The target is an archaeal protein containing the N-terminal TPP-binding domain of thiamine pyrophosphate enzymes, and the sequence used may cover just one domain. The binder is a 116-residue nanobody.

Target sequence: MNKLDLTDYDIIVGVPCSKFKNILDYSNCIIVTREDEGVALAVGAYLSGKKPLVFVQSSGFMNTLDILTSLCKPYGIKIPLLISLRTKPEHHEFCGMITEDLLKLLRLVEGKDYFLVRE

Starting nanobody: EVQLVESGGGLVQAGGSLRLSCAASGSLSDHVLVGWYRQAPGKQRVVVASINILGTAQYSNSVKGRFTISRDNAKNTVYLQMNSLKPEDTAVYYCWLETLLGIEYWGQGTQVTVSS

In silico complex, binder last:
Amino acid sequence: MNKLDLTDYDIIVGVPCSKFKNILDYSNCIIVTREDEGVALAVGAYLSGKKPLVFVQSSGFMNTLDILTSLCKPYGIKIPLLISLRTKPEHHEFCGMITEDLLKLLRLVEGKDYFLVRE
Amino acid sequence: EVQLVESGGGLVQAGGSLRLSCAASGSLSDHVLVGWYRQAPGKQRVVVASINILGTAQYSNSVKGRFTISRDNAKNTVYLQMNSLKPEDTAVYYCWLETLLGIEYWGQGTQVTVSS
């Protein structure tokens, strides 16, 4: 697994999760209300020549699938994702269990296209 | 199946310029991202620059402002203009592309040596 180095990114944007508390300094991040809004902002940054990173929890990753498959993939827009892999509480359980399979189906590579924070 | 052939490498004095070319052959129907990686002696291969199907370029911080990536769709060729070269730019430069499905193709590499 390649190590995440936050100094590689010009803009760090996303939706907070408790699993990020020892990884991110939110005062240096852009906080958004929806995860796909974070990806959309990151796409704008990418198109201006900046290097974005988007952070989301696994349940929030699900609402990014439309923009990832309809905008990012077809146009070669690479938006690295920092994903907290959550299976608790119980309403997160199913999405947490399938997140890695979905990332594989999307042909995304750990350490290149995304980084996982595991429970 | 895609073949990538790099050219334009060589020996150059610090502060000089080189232009790398990468000619692609075969069918390119699914290529959404093309670019350049480099590998310095004893180090891992790292991205230098990329350009997507929309013409948007991305650069590593070490080359931003000095290198310019471009593509010529009529010639099926990608270019890397390298200005203000430094000894630390010495590496084998690889042309690279990625398809919609994430399949990667690599060239054979071309040596760039920057002497002080």
């Amino acid at each position: 697994m390649n190590k995440l180095d936050l100094t590689d990114y010009d803009i760090i944007v996303g939706v907070p999760c408790s699993k990020f508390k020892n990884i991110l300094d939110y005062s240096n991040c852009i906080i958004v209300t929806r995860e796909d809004e974070g990806v959309a902002l990151a796409v704008g940054a990418y198109l201006s020549g900046k290097k974005p990173l988007v952070f989301v929890q696994s349940s929030g990753f699900m609402n990014t699938l439309d923009i990832l498959t309809s905008l990012c993939k077809p146009y070669g827009i690479k938006i690295p994702l920092l994903i907290s892999l959550r299976t608790k509480p119980e309403h997160h359980e199913f999405c947490g269990m399938i997140t890695e399979d979905l990332l594989k189906l999307l042909r995304l590579v750990e350490g290149k296209d995304y980084f996982l924070v595991r429970e | 199946e895609v073949q990538l052939v790099e050219s334009g490498g060589g020996l150059v004095q610090a502060g000089g310029s080189l232009r790398l070319s990468c000619a692609a052959s075969g069918s390119l129907s699914d290529h959404v991202l093309v670019g350049w990686y480099r590998q310095a002696p004893g180090k891992q291969r790292v991205v230098v620059a990329s350009i997507n199907i929309l013409g948007t370029a991305q650069y590593s911080n070490s080359v931003k402002g000095r290198f310019t990536i471009s593509r010529d769709n009529a010639k099926n060729t990608v270019y890397l203009q390298m200005n203000s070269l430094k000894p630390e730019d010495t590496a084998v430069y690889y042309c690279w592309l990625e398809t919609l499905l994430g399949i990667e193709y690599w060239g054979q590499g071309t040596q760039v040596t920057v002497s002080s």

Every structure and every statement about binding here comes from computation, with no experimental measurement behind it. Residues are numbered sequentially along each chain, without an antibody numbering scheme.

In the starting design, the nanobody's CDR1 and CDR2 gather around a target loop running from Lys73 to Lys78. CDR2 also reaches the target's helical Tyr46 and Leu47 and, with framework residue Asn61, the strand residue Lys51. From CDR3, Leu100 rests on the target's Lys73, Glu98 forms salt bridges with Lys78 and Lys112, and Glu104 also pairs with Lys112.

Each variant is compared with the parent sequence, meaning the best design so far. Its mutations are carried forward only if it becomes the new parent.

What happens on changing the nanobody's isoleucine 53 to valine, where CDR2 lies against the target's Tyr75? Predicted affinity is essentially unchanged, and the parent sequence stays. Valine still touches Tyr75, while the nanobody's Leu100 picks up the target's Pro74. Isoleucine's extra carbon appears to add little.

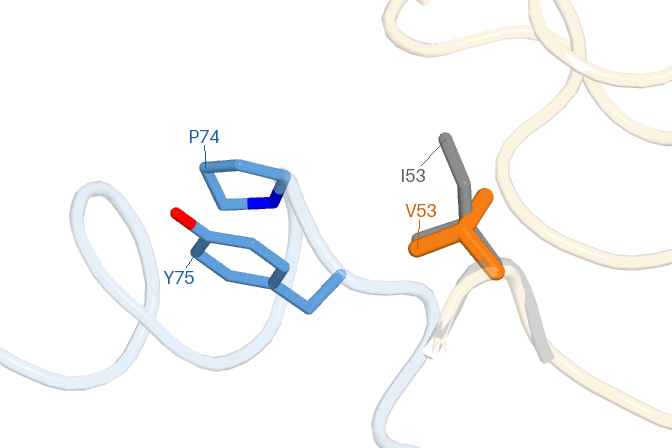
Isoleucine 53 to valine near Pro74 and Tyr75, with the old side chain gray, the new one orange and target residues blue. The close-ups each come from a single predicted structure, whose polar contacts are dashed; the text goes by what most predictions agree on, which may be fewer bonds.

What about leucine 33 to tryptophan together with threonine 56 to leucine? Leu33 in CDR1 rests on the target's Lys78, and Thr56 in CDR2 on its Tyr46 and Leu47. The pair is strongly disfavored by the calculation, which finds no reliable binding arrangement. Both replacements are larger and may crowd the interface, but their effects cannot be separated.

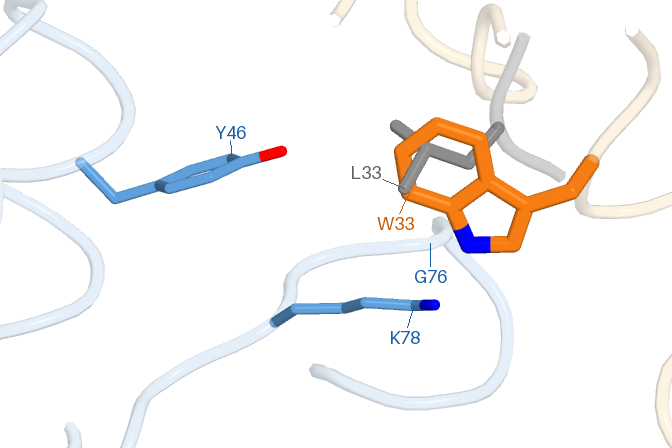
Leucine 33 to tryptophan, with the target's Tyr46, Gly76 and Lys78.

CDR2's Leu54 also leans on the target's Tyr75, so how does leucine 54 to histidine fare? Predicted affinity falls sharply, and the nanobody can no longer be placed with confidence. A flat, polar ring is probably a poor substitute for a branched hydrocarbon against this tyrosine.

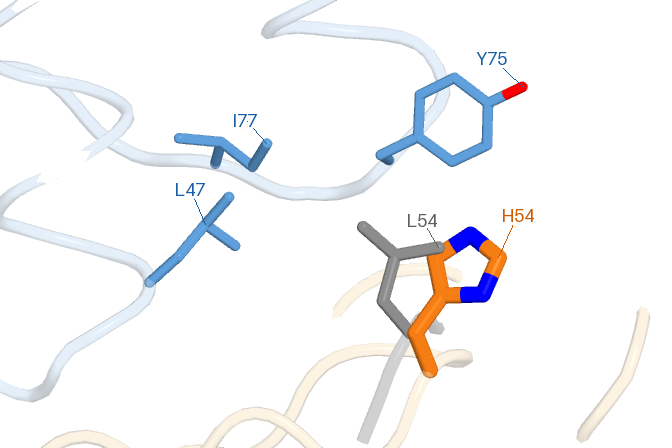
Leucine 54 to histidine, overlaid on the parent's pose, with the target's Leu47, Tyr75 and Ile77.

What follows from threonine 56 to methionine plus glutamate 104 to tyrosine? These replace CDR2's contact with the target's Tyr46 and Leu47 and a CDR3 salt bridge to Lys112. The predicted effect is negative. Met56 keeps only Leu47, while Tyr104 hydrogen-bonds to Lys78 and Lys112. Elsewhere, the nanobody's Glu98 gains a salt bridge to Lys73, Leu100 reaches Pro74, and the Leu101 backbone bonds to Arg107. The losses may outweigh these additions, though neither mutation can be singled out.

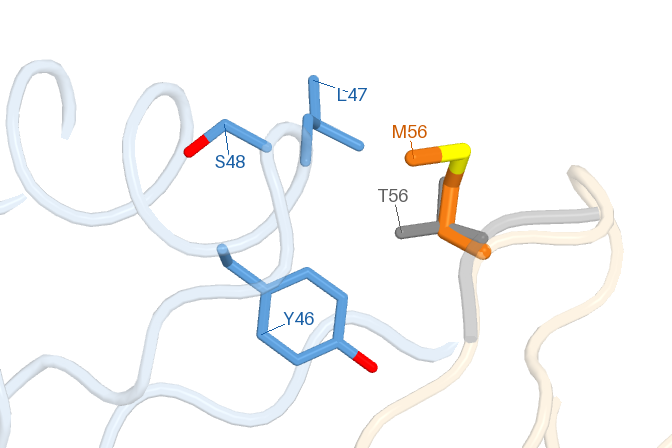
Threonine 56 to methionine, with the target's Tyr46, Leu47 and Ser48.

How does leucine 54 to methionine affect the spot where CDR2 meets the target's Tyr75? Predicted affinity falls. Methionine keeps Tyr75 and extends to the target's Ile77, so the contacts alone do not explain the decline. Leucine's compact, branched shape may fit better than a flexible chain.

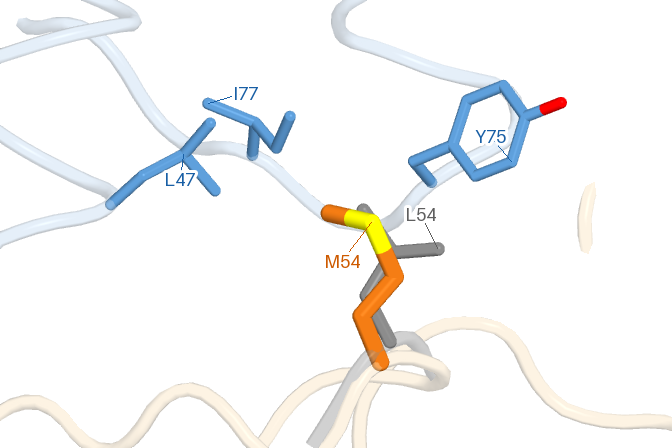
Leucine 54 to methionine, with the target's Leu47, Tyr75 and Ile77.

What does glutamine 58 to glutamate do? This CDR2 glutamine lies on the target's Tyr46 and hydrogen-bonds to the backbone of Tyr46 and Lys50. The predicted effect is strongly negative, and no dependable model of the complex emerges. Despite the nearby lysines, a negative charge may be costly to bury beside an aromatic ring and backbone oxygens.

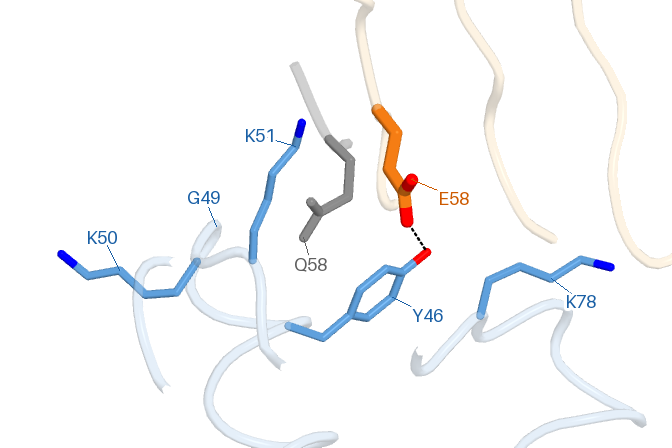
Glutamine 58 to glutamate, with the target's Tyr46, Gly49, Lys50, Lys51 and Lys78.

And asparagine 52 to tyrosine, at a CDR2 residue that hydrogen-bonds to the target's Tyr75 backbone and sits against Gly76? Predicted affinity falls steeply, leaving the nanobody's placement uncertain. Asparagine approaches the loop's main chain closely, and a bulky ring probably can neither fit there nor reproduce that bond.

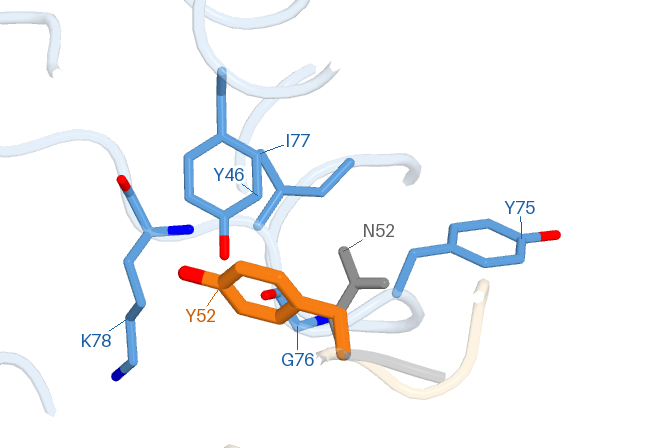
Asparagine 52 to tyrosine, overlaid on the parent's pose, with the target's Tyr46 and Tyr75 through Lys78.

What is the effect of leucine 54 to alanine, which shortens a side chain touching the target's Tyr75? The variant is heavily disfavored by the calculation and has no convincing docked position. Alanine is likely too short to cover the tyrosine. Together with histidine and methionine, it suggests that size, shape and nonpolar character all matter here.

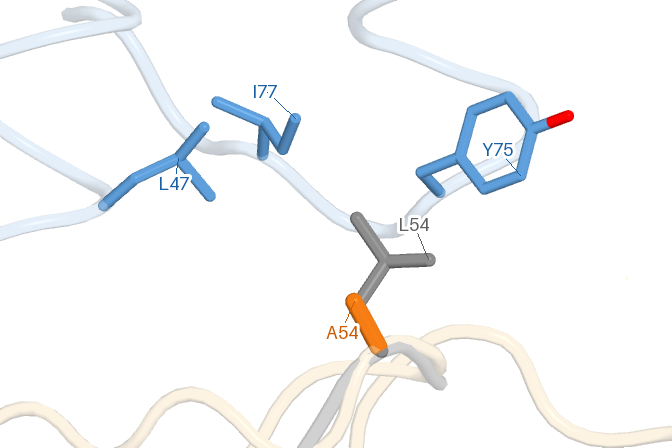
Leucine 54 to alanine, overlaid on the parent's pose, with the target's Leu47, Tyr75 and Ile77.

How does CDR3 respond to glycine 102 to serine and glutamate 104 to aspartate? Gly102 has no consistent contact with the target, while Glu104 pairs with its Lys112. Predicted affinity rises, and this variant becomes the parent sequence. Ser102 hydrogen-bonds to the target's Lys73 and rests against Arg107, Leu100 gains Pro74, and Asp104 makes no lasting contact. Serine's new interactions are a plausible cause, although the mutations are not tested separately.

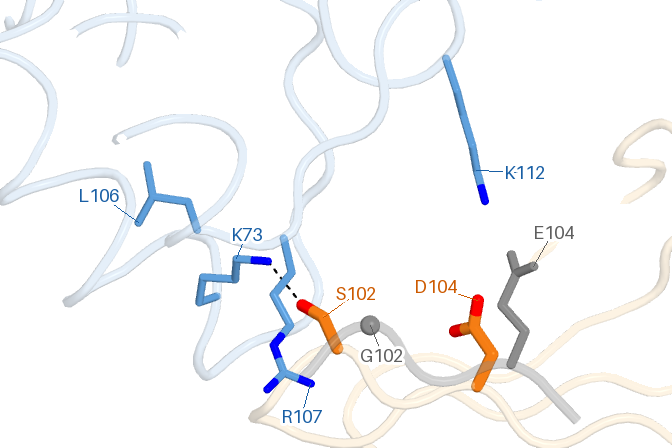
Glycine 102 to serine and glutamate 104 to aspartate, with the target's Lys73, Leu106, Arg107 and Lys112.

What comes of glutamine 58 to isoleucine? In the current parent, the glutamine touches the target's Tyr46 and hydrogen-bonds to the Lys50 backbone. The mutation is favored by the calculation and joins the parent sequence. Isoleucine gives up that bond but nestles against Tyr46, Gly49 and Lys51, while the nanobody's Asp104 now pairs with Lys112. This patch seems to reward nonpolar packing, which also fits the result with glutamate.

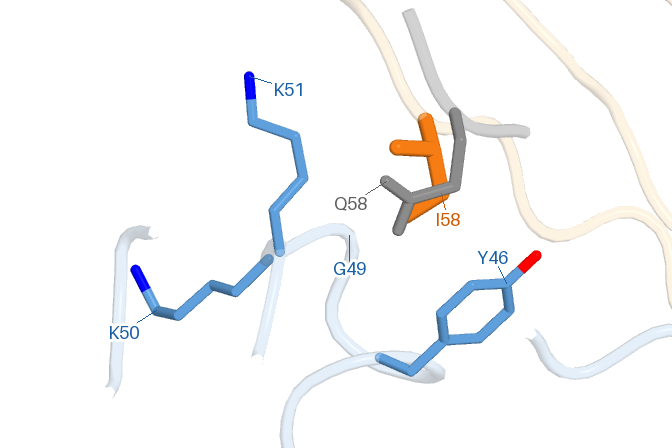
Glutamine 58 to isoleucine, with the target's Tyr46, Gly49, Lys50 and Lys51.

What if asparagine 52 to phenylalanine accompanies threonine 56 to lysine? Asn52 meets the target's Tyr75 backbone and Gly76, and Thr56 meets its Tyr46 and Leu47. Predicted affinity falls a long way, with no well-defined complex. Phenylalanine may clash as tyrosine seemed to, and lysine brings positive charge to a lysine-rich surface. Either or both could be responsible.

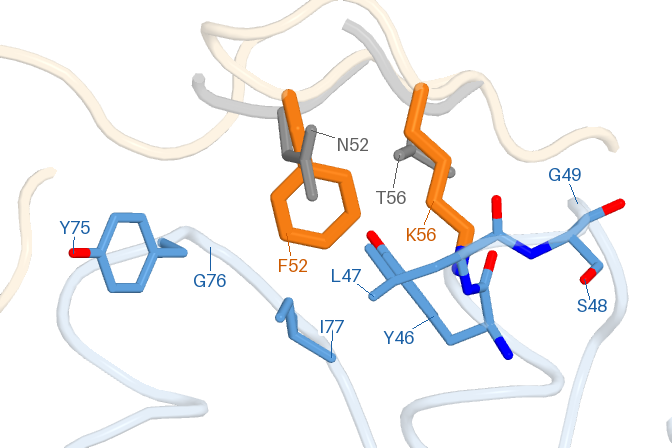
Asparagine 52 to phenylalanine and threonine 56 to lysine, overlaid on the parent's pose, with the target's Tyr46 through Gly49 and Tyr75 through Ile77.

Where do leucine 33 to glycine and serine 102 to glycine lead? They remove the side chains touching the target's Lys78 and its Lys73 and Arg107, respectively. The predicted effect is severely negative, and the binding geometry becomes unreliable. The starting design docks with Gly102, which casts suspicion on the loss of Leu33, but that mutation is not isolated.

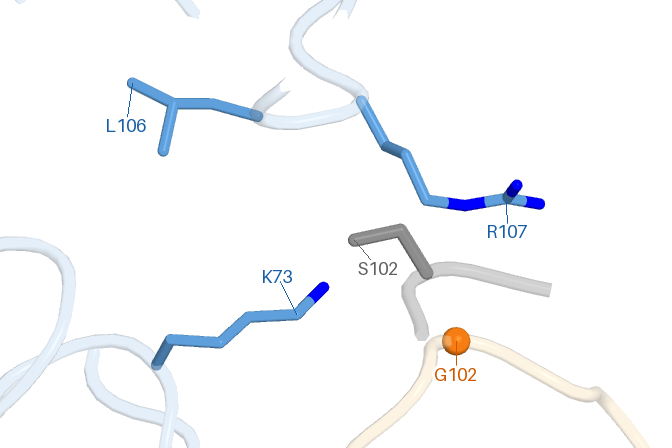
Serine 102 to glycine, with the target's Lys73, Leu106 and Arg107.

Tyr59 in CDR2 hydrogen-bonds through its backbone to the target's Lys51, so what does tyrosine 59 to tryptophan change? Predicted affinity falls markedly. The backbone bond survives, though the nanobody's Asp104 loses its salt bridge to Lys112. These contacts do not readily account for so large a decline; the bigger ring might disturb the nanobody's own packing.

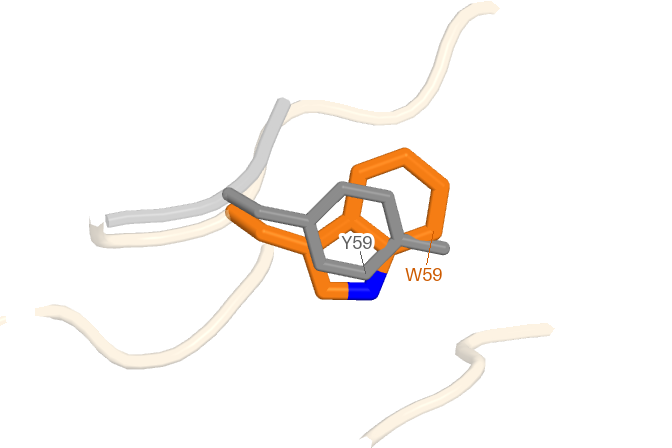
Tyrosine 59 to tryptophan, with no target residue close enough to be drawn.

How about valine 32 to threonine, where CDR1 touches the target's Pro74 and Gly76? The predicted effect is about neutral, so the parent keeps valine. Threonine retains Pro74 but not Gly76. Its similar shape may be enough for this position, even with a hydroxyl replacing a methyl.

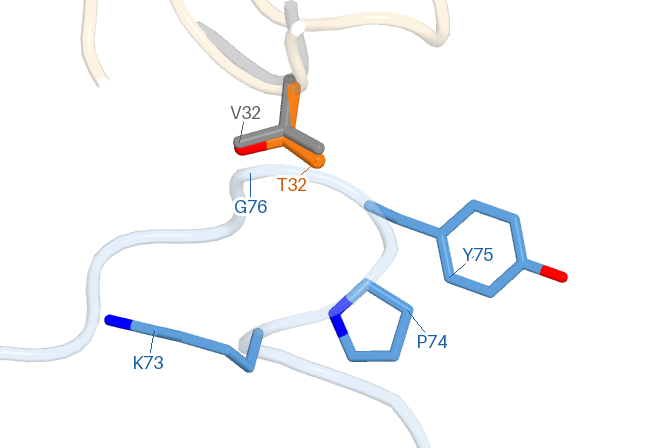
Valine 32 to threonine, with the target's Lys73 through Gly76.

What results from leucine 101 to aspartate, at a CDR3 residue whose backbone hydrogen-bonds to the target's Arg107 in the current parent? The predicted effect is positive, and aspartate enters the parent sequence. The same backbone bond remains, and no new salt bridge appears. The gain may reflect general attraction to a positively charged surface, or the removal of an exposed greasy side chain.

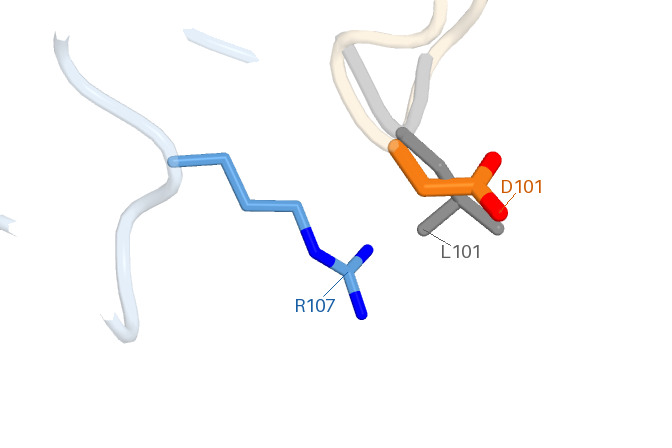
Leucine 101 to aspartate, with the target's Arg107.

How is isoleucine 53 to tryptophan received where CDR2 touches the target's Tyr75? It is disfavored by the calculation. Tryptophan still contacts Tyr75 but finds no new partner. Since valine is tolerated, the position seems better suited to a compact aliphatic side chain than to a large ring.

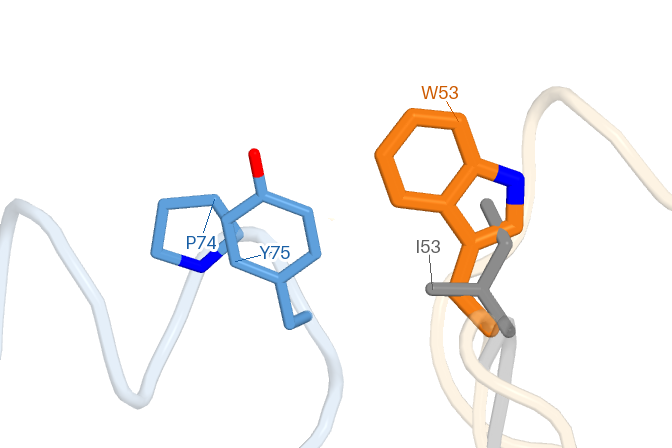
Isoleucine 53 to tryptophan, with the target's Pro74 and Tyr75.

What happens when valine 32 to isoleucine is paired with isoleucine 53 to valine? Val32 lies on the target's Pro74 and Gly76, and Ile53 on its Tyr75. Predicted affinity holds roughly level, and neither mutation is kept. Ile32 adds Lys73 to valine's contacts, Val53 keeps Tyr75, and the nanobody's Glu98 gains a salt bridge to Lys73. Additional contacts do not necessarily improve the prediction.

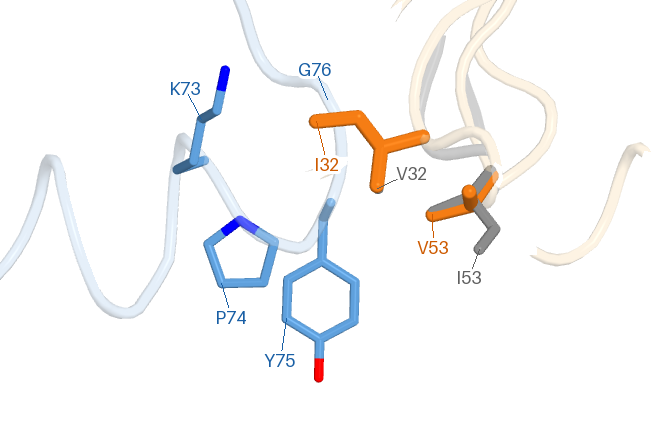
Valine 32 to isoleucine and isoleucine 53 to valine, with the target's Lys73 through Gly76.

And valine 32 to isoleucine with aspartate 104 to glutamate, lengthening the residues that meet the target's Pro74 and Gly76 and its Lys112? The calculation shows no clear preference, so the parent sequence stands. Ile32 touches only Gly76 this time, Glu104 maintains the Lys112 salt bridge, and the nanobody's Glu98 again pairs with Lys73. Either acidic side chain appears able to serve at 104.

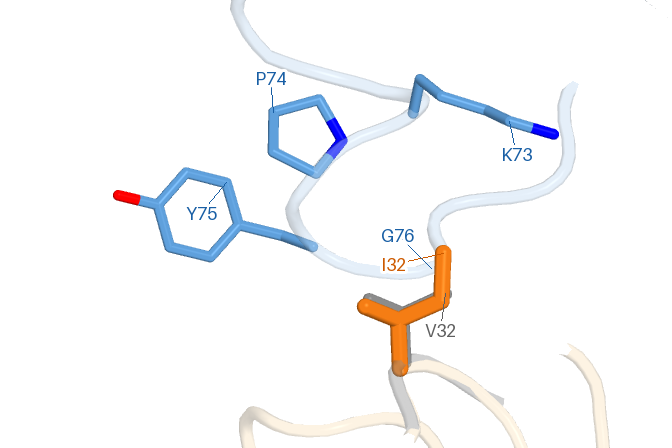
Valine 32 to isoleucine, with the target's Lys73 through Gly76.

The best design overall carries glutamine 58 to isoleucine, leucine 101 to aspartate, glycine 102 to serine and glutamate 104 to aspartate. Its predicted affinity is far above that of the starting design, and its interface is modelled with confidence.

Final nanobody: EVQLVESGGGLVQAGGSLRLSCAASGSLSDHVLVGWYRQAPGKQRVVVASINILGTAIYSNSVKGRFTISRDNAKNTVYLQMNSLKPEDTAVYYCWLETLDSIDYWGQGTQVTVSS

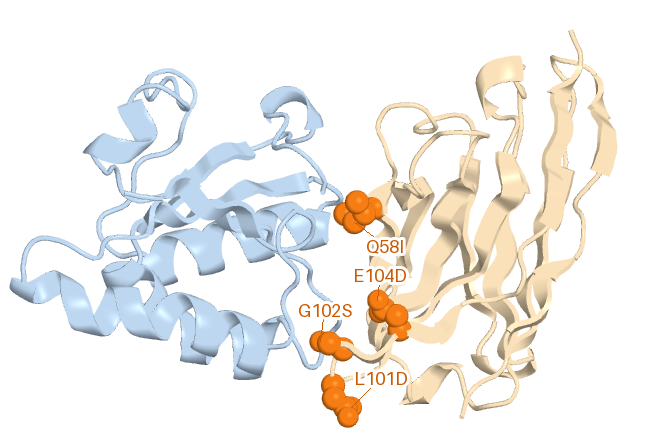
The final complex, with the target pale blue, the nanobody pale orange and side chains that differ from the start as orange spheres.

The predictions favor a closely fitted CDR2 against this target. At the target's Tyr75 and Gly76, that means the nanobody's small, hydrogen-bonding Asn52, a compact aliphatic residue at 53 and leucine at 54. At the patch around Tyr46, Gly49 and Lys51, it means nonpolar isoleucine at 58. Leu33 and Thr56 are worth keeping, though they are changed only alongside other mutations, while position 32 tolerates modest substitutions.

Toward the target's basic Lys73, Lys78, Arg107 and Lys112, the predictions favor a polar, acidic CDR3, with Glu98, Asp101, Ser102 and either acid at 104, while Leu100 covers Lys73 and Pro74. They disfavor large rings at 52 and 53, tryptophan at 59, histidine, methionine or alanine at 54, and glutamate at 58. Negative charge appears useful facing the target's basic loops, while the surfaces around its tyrosines call for side chains of the right size and shape.